User: The target is a barrier-to-autointegration factor-like protein from Eupercaria: MWTMTKKHRDFVSEPMGHKSVRDLPGIGDVLGRKLGSQGFNKASDLLAKFLQLTQDHERFIEWLKVNVGANAHKAKLCTQCLQDWCDNNL

The starting nanobody is: QVQLVETGGGLVQPGGSLRLSCTASGFTFSKYLMNWVRQAPGKGLEWLSGIVADGSESYYADSVKGRFTISRDNAKNTLYLQMNSLQPDDTAVYFCAKRNKGLKSHSGFRRFDIWGQGTQVTVSS

Structure prediction before any mutation:
């Protein structure tokens, strides 16, 4: 239960491809719609932002909280999943 | 020896274009995501773009999206940056850099383990 979720494991175990932002842990319908309204529809769009911020967790979490309205918990889940994907695939 | 060497910088007028090259040696270039980073005078490092190992996907910072194009030729061990619509605030030293795989304790630009010496781009009338 306190291990990574199925959503997290599924995301990190395969190529990003055309996955939606909603395939990331912490990103549901509400946050997904807010991201989409800003042009972030695919998970790869969020990956580009994460890379732009040099994979700096504090900066990316703050960006999600300020610009998208994520709470701290959801922002951390998303950030850790992107980091784990990068560690496995880049 | 492991090396990245940038070329193609120079002086260009506003609105102009330049194409930078980065030649790699001493590691298997085709296995790594490669990046362009710049440092403007008196400022910190700014990540600009990255391209996956096989060249199939590219990522851009908002500041350069639509104007800059990253590409690679794995047969020549060379990374490219086509820069169009250049403006004075694009003036900087431009570096290519290789991301370090698997080092979870690194953050920011410490995640890049191999850097070139950089090439100067100056956009001025």
């Amino acid at each position: 239960m306190w291990t990574m979720t199925k959503k997290h494991r599924d995301f990190v175990s395969e190529p990003m491809g055309h996955k939606s932002v909603r395939d990331l842990p912490g990103i549901g319908d509400v946050l997904g719609r807010k991201l989409g309204s800003q042009g972030f529809n695919k998970a790869s769009d969020l990956l580009a932002k994460f890379l732009q911020l040099t994979q700096d967790h504090e900066r990316f979490i703050e960006w999600l909280k300020v610009n998208v309205g994520a709470n701290a918990h959801k922002a951390k889940l998303c950030t850790q999943c992107l980091q784990d994907w990068c560690d496995n695939n880049l | 020896q492991v090396q990245l060497v940038e070329t193609g910088g120079g002086l260009v007028q506003p609105g102009g274009s330049l194409r930078l090259s980065c030649t790699a040696s001493g590691f298997t270039f085709s296995k790594y995501l490669m990046n362009w980073v710049r440092q403007a005078p008196g400022k910190g490092l700014e990540w600009l773009s990255g391209i996956v190992a096989d060249g199939s996907e590219s990522y851009y910072a908002d500041s350069v999206k639509g104007r800059f194009t990253i590409s690679r030729d794995n047969a020549k061990n060379t990374l490219y940056l086509q820069m169009n619509s250049l403006q004075p605030d694009d003036t900087a030293v431009y570096f290519c850099a290789k991301r370090n795989k698997g080092l979870k304790s690194h953050s920011g630009f410490r995640r890049f383990d191999i850097w070139g010496q950089g090439t100067q781009v100056t956009v001025s009338s």

Where do they meet?

Advisor: On a largely helical surface comprising the target's Leu47 to Gln52, the following loop with Thr54 and Gln55, and the chain's end around Asp87 and Leu90. The nanobody's framework and CDR2 cover the first stretch, CDR1 meets Leu90, and CDR3 reaches both the loop and the chain's end. Numbering is sequential along each chain, with no antibody scheme. Every structure and binding outcome here is computed, and none is measured.

User: What does K104Y do in CDR3?

Advisor: It scores below the start. The binder's Lys104 lies against the target's Asp87, and with tyrosine the complex has no reliable predicted arrangement. Losing a positive charge beside an acid may be the cause.

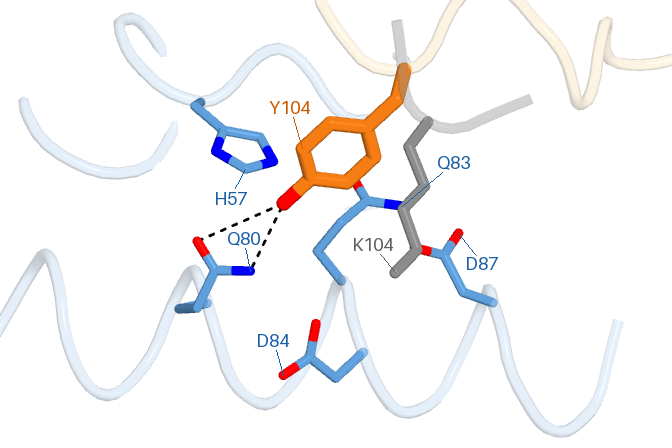
K104Y, with the old side chain gray, the new one orange and target residues, including Gln83, Asp84 and Asp87, blue. The close-ups each come from a single predicted structure, whose polar contacts are dashed; the text counts only contacts that most of the models share.

User: And L33F, in CDR1?

Advisor: That variant is predicted to bind far more tightly. Leucine reaches only the target's Leu90, whereas phenylalanine touches Leu51 too, so the larger ring seems to bridge these hydrophobic side chains. The binder's Lys101 loses its contact with Leu90. This becomes the parent sequence, the best so far, on which the next step builds.

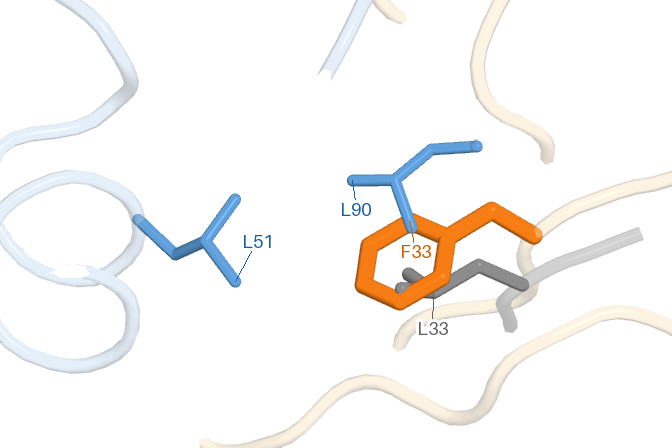
L33F with the target's Leu51 and Leu90.

User: How does V52F fare in CDR2?

Advisor: It gives a poorer predicted binder. Valine only grazes the target's Leu90, while phenylalanine rests against both it and Trp85. Leu90 also trades contact with the binder's Arg99 for Lys101. The extra bulk may disturb its neighbors, though the contacts give no clear explanation.

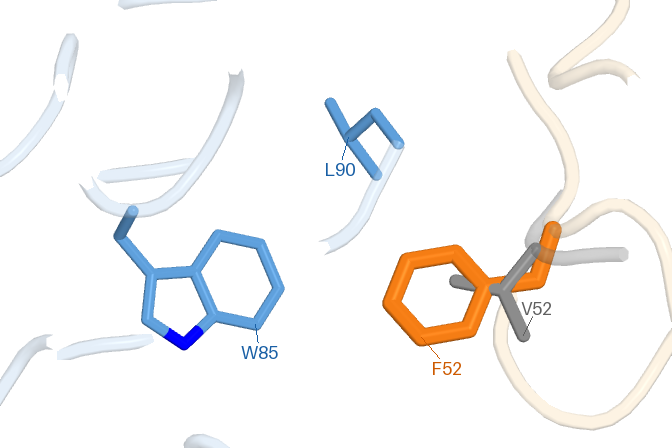
V52F with the target's Trp85 and Leu90.

User: What about G108R in CDR3?

Advisor: It is predicted to be harmful. The binder's Gly108 forms a backbone-to-backbone hydrogen bond with the target's Thr54. Arginine loses that bond and merely brushes the target's Thr54, Asp56 and Glu58, so the nearby acids apparently offer too little in return.

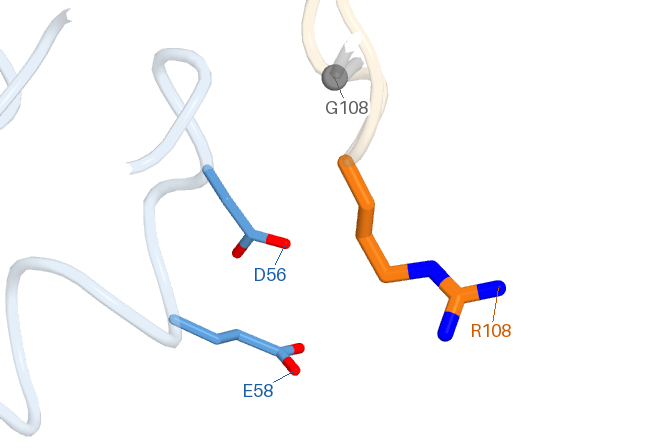
G108R near the target's Asp56 and Glu58, with the old binder overlaid on the new pose.

User: What happens with F33I?

Advisor: It scores far below the parent sequence. The ring that spans the target's Leu51 and Leu90 is gone, and the nanobody can no longer be placed with confidence. Isoleucine is hydrophobic too, which suggests that reach and shape matter here.

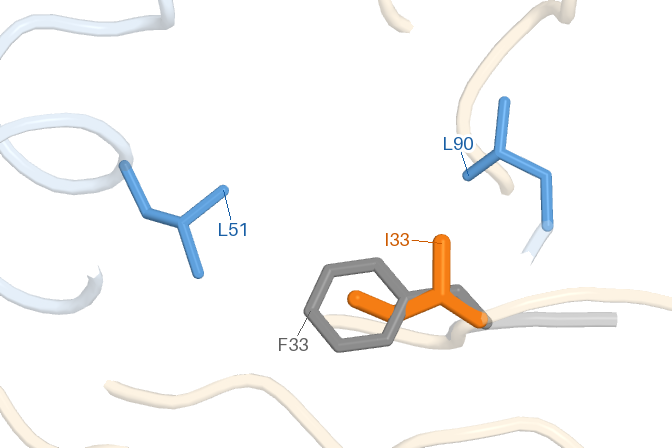
F33I with the target's Leu51 and Leu90.

User: And Y59S, in CDR2?

Advisor: This variant is predicted to bind much more weakly. The binder's Tyr59 lies along the target helix, over Ser44, Leu47, Ala48 and Leu51. With serine the docking becomes uncertain, probably because so small a side chain cannot cover that mostly nonpolar surface.

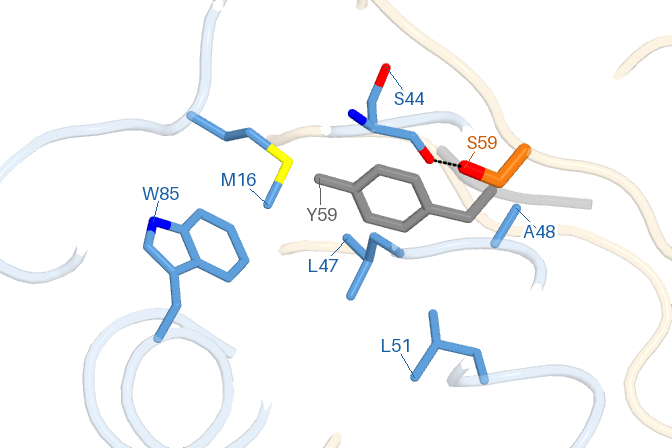
Y59S with target residues including Ser44, Leu47, Ala48 and Leu51.

User: What does F109D do in CDR3?

Advisor: It is predicted to be very harmful. Phenylalanine leans on the target's Thr54, while aspartate finds no lasting partner. Elsewhere, the binder's Asp62 loses its backbone hydrogen bond to the target's Gln52, and the binder's Arg99 loses a salt bridge to Asp87 and contact with Leu90. New contacts with the target's Met16 and Ala48 do not compensate. The ring may help position the wider interface.

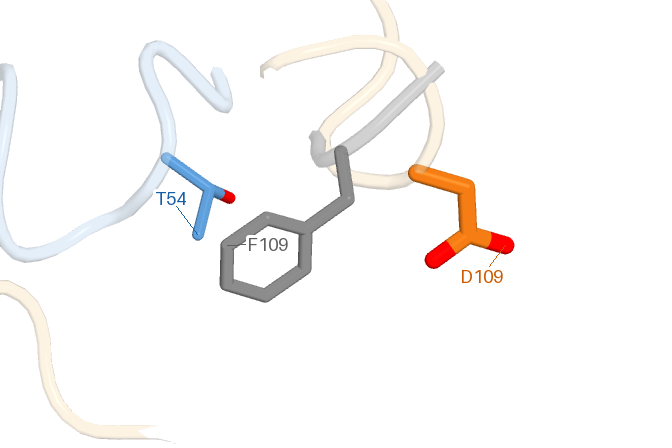
F109D with the target's Thr54.

User: How about F33T?

Advisor: The result is a far poorer predicted binder. Threonine still touches the target's Leu90 but misses Leu51, consistent with a side chain too short and polar to join the leucines.

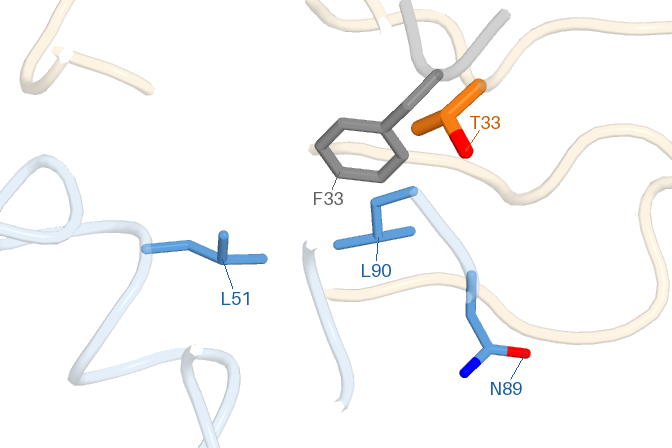
F33T with the target's Leu51, Asn89 and Leu90.

User: And F109T?

Advisor: It scores below the parent sequence. Threonine does not keep the ring's contact with the target's Thr54. The binder also loses the hydrogen bond from Asp62 to the target's Gln52, and the salt bridges from Arg99 and Arg111 to the target's Asp87. Even an uncharged replacement seems to loosen other contacts.

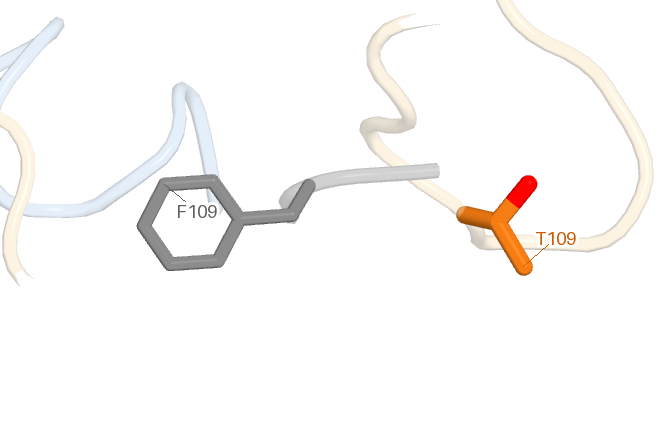
F109T, with the old binder overlaid on the new pose and no target residue near enough to draw.

User: What comes of G108I?

Advisor: It is predicted to be helpful. Isoleucine keeps glycine's backbone hydrogen bond with the target's Thr54 and adds contact with Leu51, Thr54 and Gln55. Covering more surface with the bond intact plausibly outweighs the loosened contact between the binder's Lys104 and the target's Asp87. The parent sequence now carries L33F and G108I.

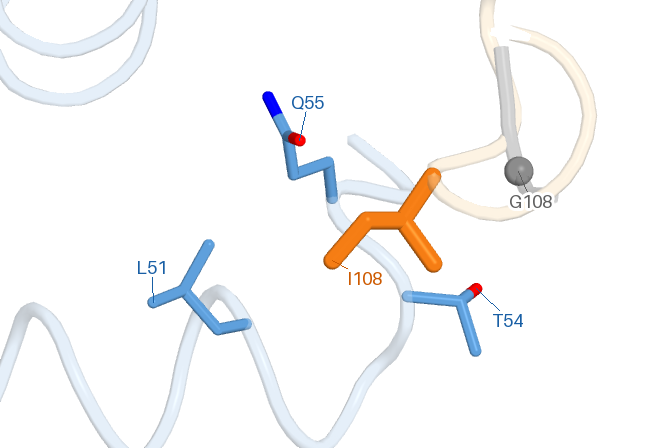
G108I with the target's Leu51, Thr54 and Gln55, the old binder overlaid on the new pose.

User: What does F33W do on that background?

Advisor: It scores far below the parent sequence. Phenylalanine now touches only the target's Leu90, and tryptophan reaches Leu51 as well. However, the binder's Tyr59 loses the target's Ala48, and its Arg99 loses a hydrogen bond to Gln55, while its His106 gains contact with the target's His57. The bigger ring may push the partners out of register.

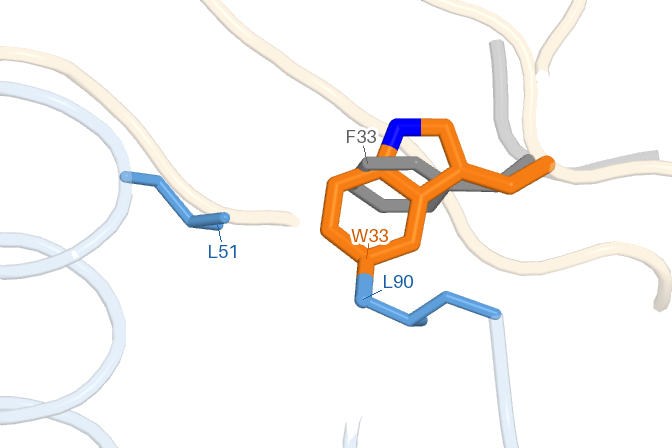
F33W with the target's Leu51 and Leu90.

User: And F109Y?

Advisor: The nanobody is predicted to bind far more weakly. Unlike phenylalanine, tyrosine has no stable hold on the target's Thr54. Its neighbor Ile108 also loses the backbone bond to Thr54 and its contacts with the target's Leu51 and Gln55. The added hydroxyl may be enough to shift this part of CDR3.

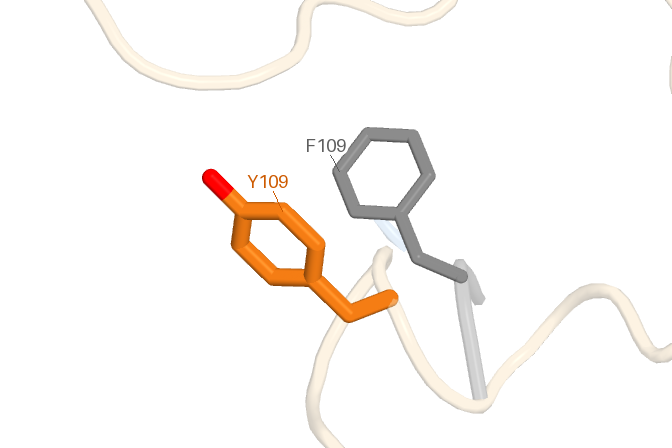
F109Y, with the old binder overlaid on the new pose and no target residue within drawing range.

User: How does K104D fare?

Advisor: It makes a poorer predicted binder. Lysine only skims the target's Asp87 in this parent sequence, and aspartate makes no consistent contact. Repulsion between the acids is possible, and the loss of positive charge would fit the tyrosine result too.

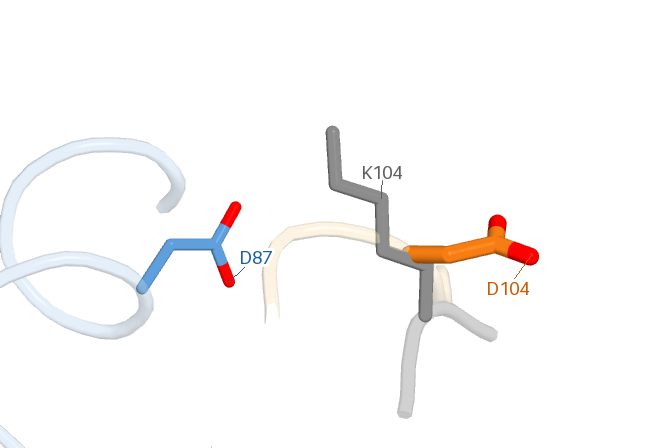
K104D with the target's Asp87.

User: What about I108T?

Advisor: This mutation is predicted to be harmful. Threonine gives up the backbone bond and the contacts with the target's Leu51, Thr54 and Gln55, and only brushes Asp56. The binder's Phe33 and Arg99 gain contact with the target's Leu51 and Cys86 respectively, apparently too little to replace the grip on the loop.

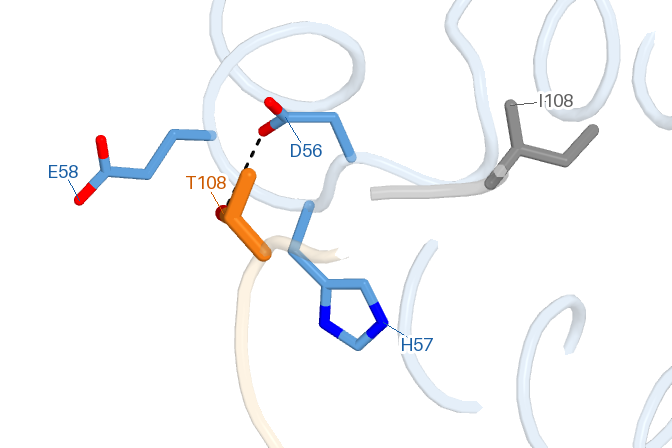
I108T with the target's Asp56, His57 and Glu58, the old binder overlaid on the new pose.

User: And H106Y, in CDR3?

Advisor: It is predicted to be harmless, scoring about level with the parent sequence, which stays unchanged. Histidine and tyrosine both sit at the fringe of the target's Thr54, Gln55 and Asp56, so probably neither contributes much.

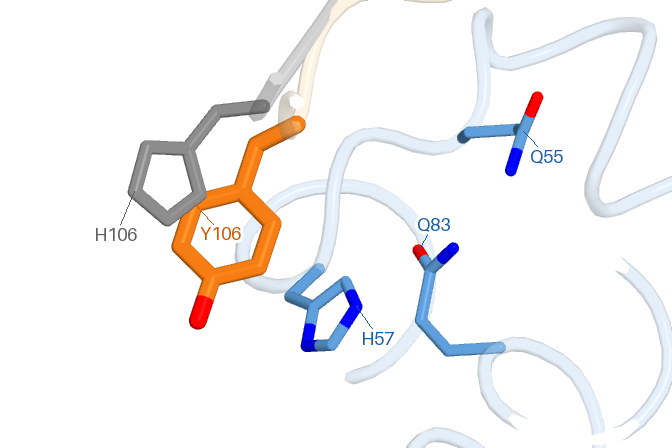
H106Y with the target's Gln55, His57 and Gln83.

User: What does R99Y do in CDR3?

Advisor: It scores above the parent sequence. Tyrosine gives up arginine's salt bridge with the target's Asp87, but keeps a hydrogen bond to Gln55 and contact with Leu90, and also lies against Gln55. The binder's Lys101 now meets Asp87 and bonds to the backbone of the target's Asn88, while contact with Leu51 passes from the binder's Ile108 to its Phe33. A ring with a polar tip seems to suit this mixed surface, and R99Y joins the parent sequence.

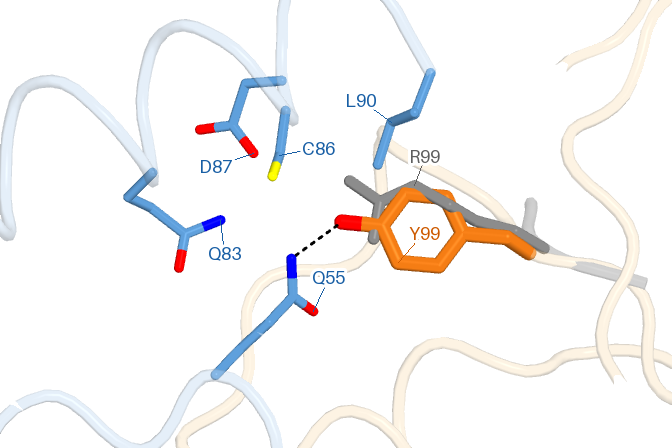
R99Y with target residues including Gln55, Asp87 and Leu90.

User: And H106N?

Advisor: Predicted binding is about the same, so histidine stays. Asparagine has the same glancing approach to the target's Thr54, Gln55 and Asp56, which again suggests a tolerant position at the rim.

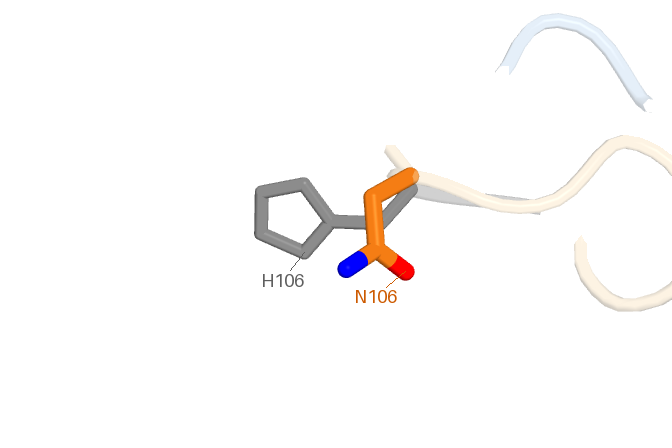
H106N, with no target residue close enough to draw.

User: Which sequence comes out best overall?

Advisor: The one carrying L33F, R99Y and G108I, which is predicted to bind far more tightly than the start, with a confidently modelled interface: QVQLVETGGGLVQPGGSLRLSCTASGFTFSKYFMNWVRQAPGKGLEWLSGIVADGSESYYADSVKGRFTISRDNAKNTLYLQMNSLQPDDTAVYFCAKYNKGLKSHSIFRRFDIWGQGTQVTVSS

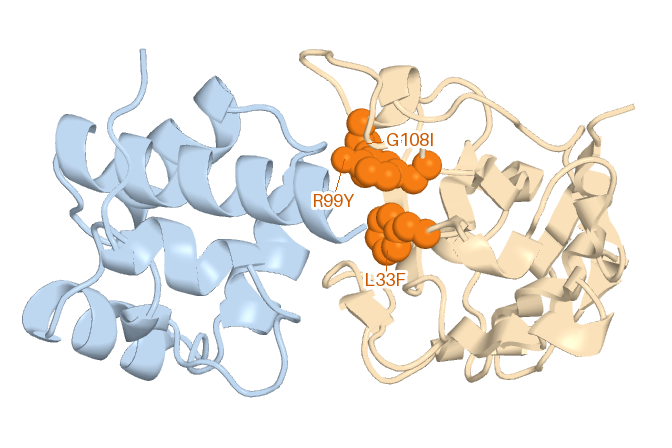
The whole final complex, with the target pale blue, the binder pale orange and the side chains that differ from the start as orange spheres.

User: What does this target want from a binder?

Advisor: The predictions favor well-fitted aromatic side chains over its nonpolar patch. The binder's Phe33 joins the target's Leu51 and Leu90, and its Tyr59 covers Leu47, Ala48 and Leu51. The framework contributes too, with Trp47 and Ala61 against the target's Gln52 and Asp62 paired with its Lys49, although no step tests those positions.

In CDR3, they favor tyrosine at 99 between the target's Gln55 and Leu90, isoleucine at 108 with its backbone bonded to Thr54, and phenylalanine at 109 alongside. The binder's Lys101, Lys104 and Arg111 surround the target's Asp87 with positive charge, the latter two forming salt bridges in the final model. Position 106 tolerates both replacements tried.

The predictions argue against smaller side chains or tryptophan at binder position 33, phenylalanine at 52, serine at 59, removing the positive charge at 104, arginine or threonine at 108, and more polar residues at 109, even tyrosine. Extra local contact is not enough on its own, so each mutation is best judged by what happens across the whole interface.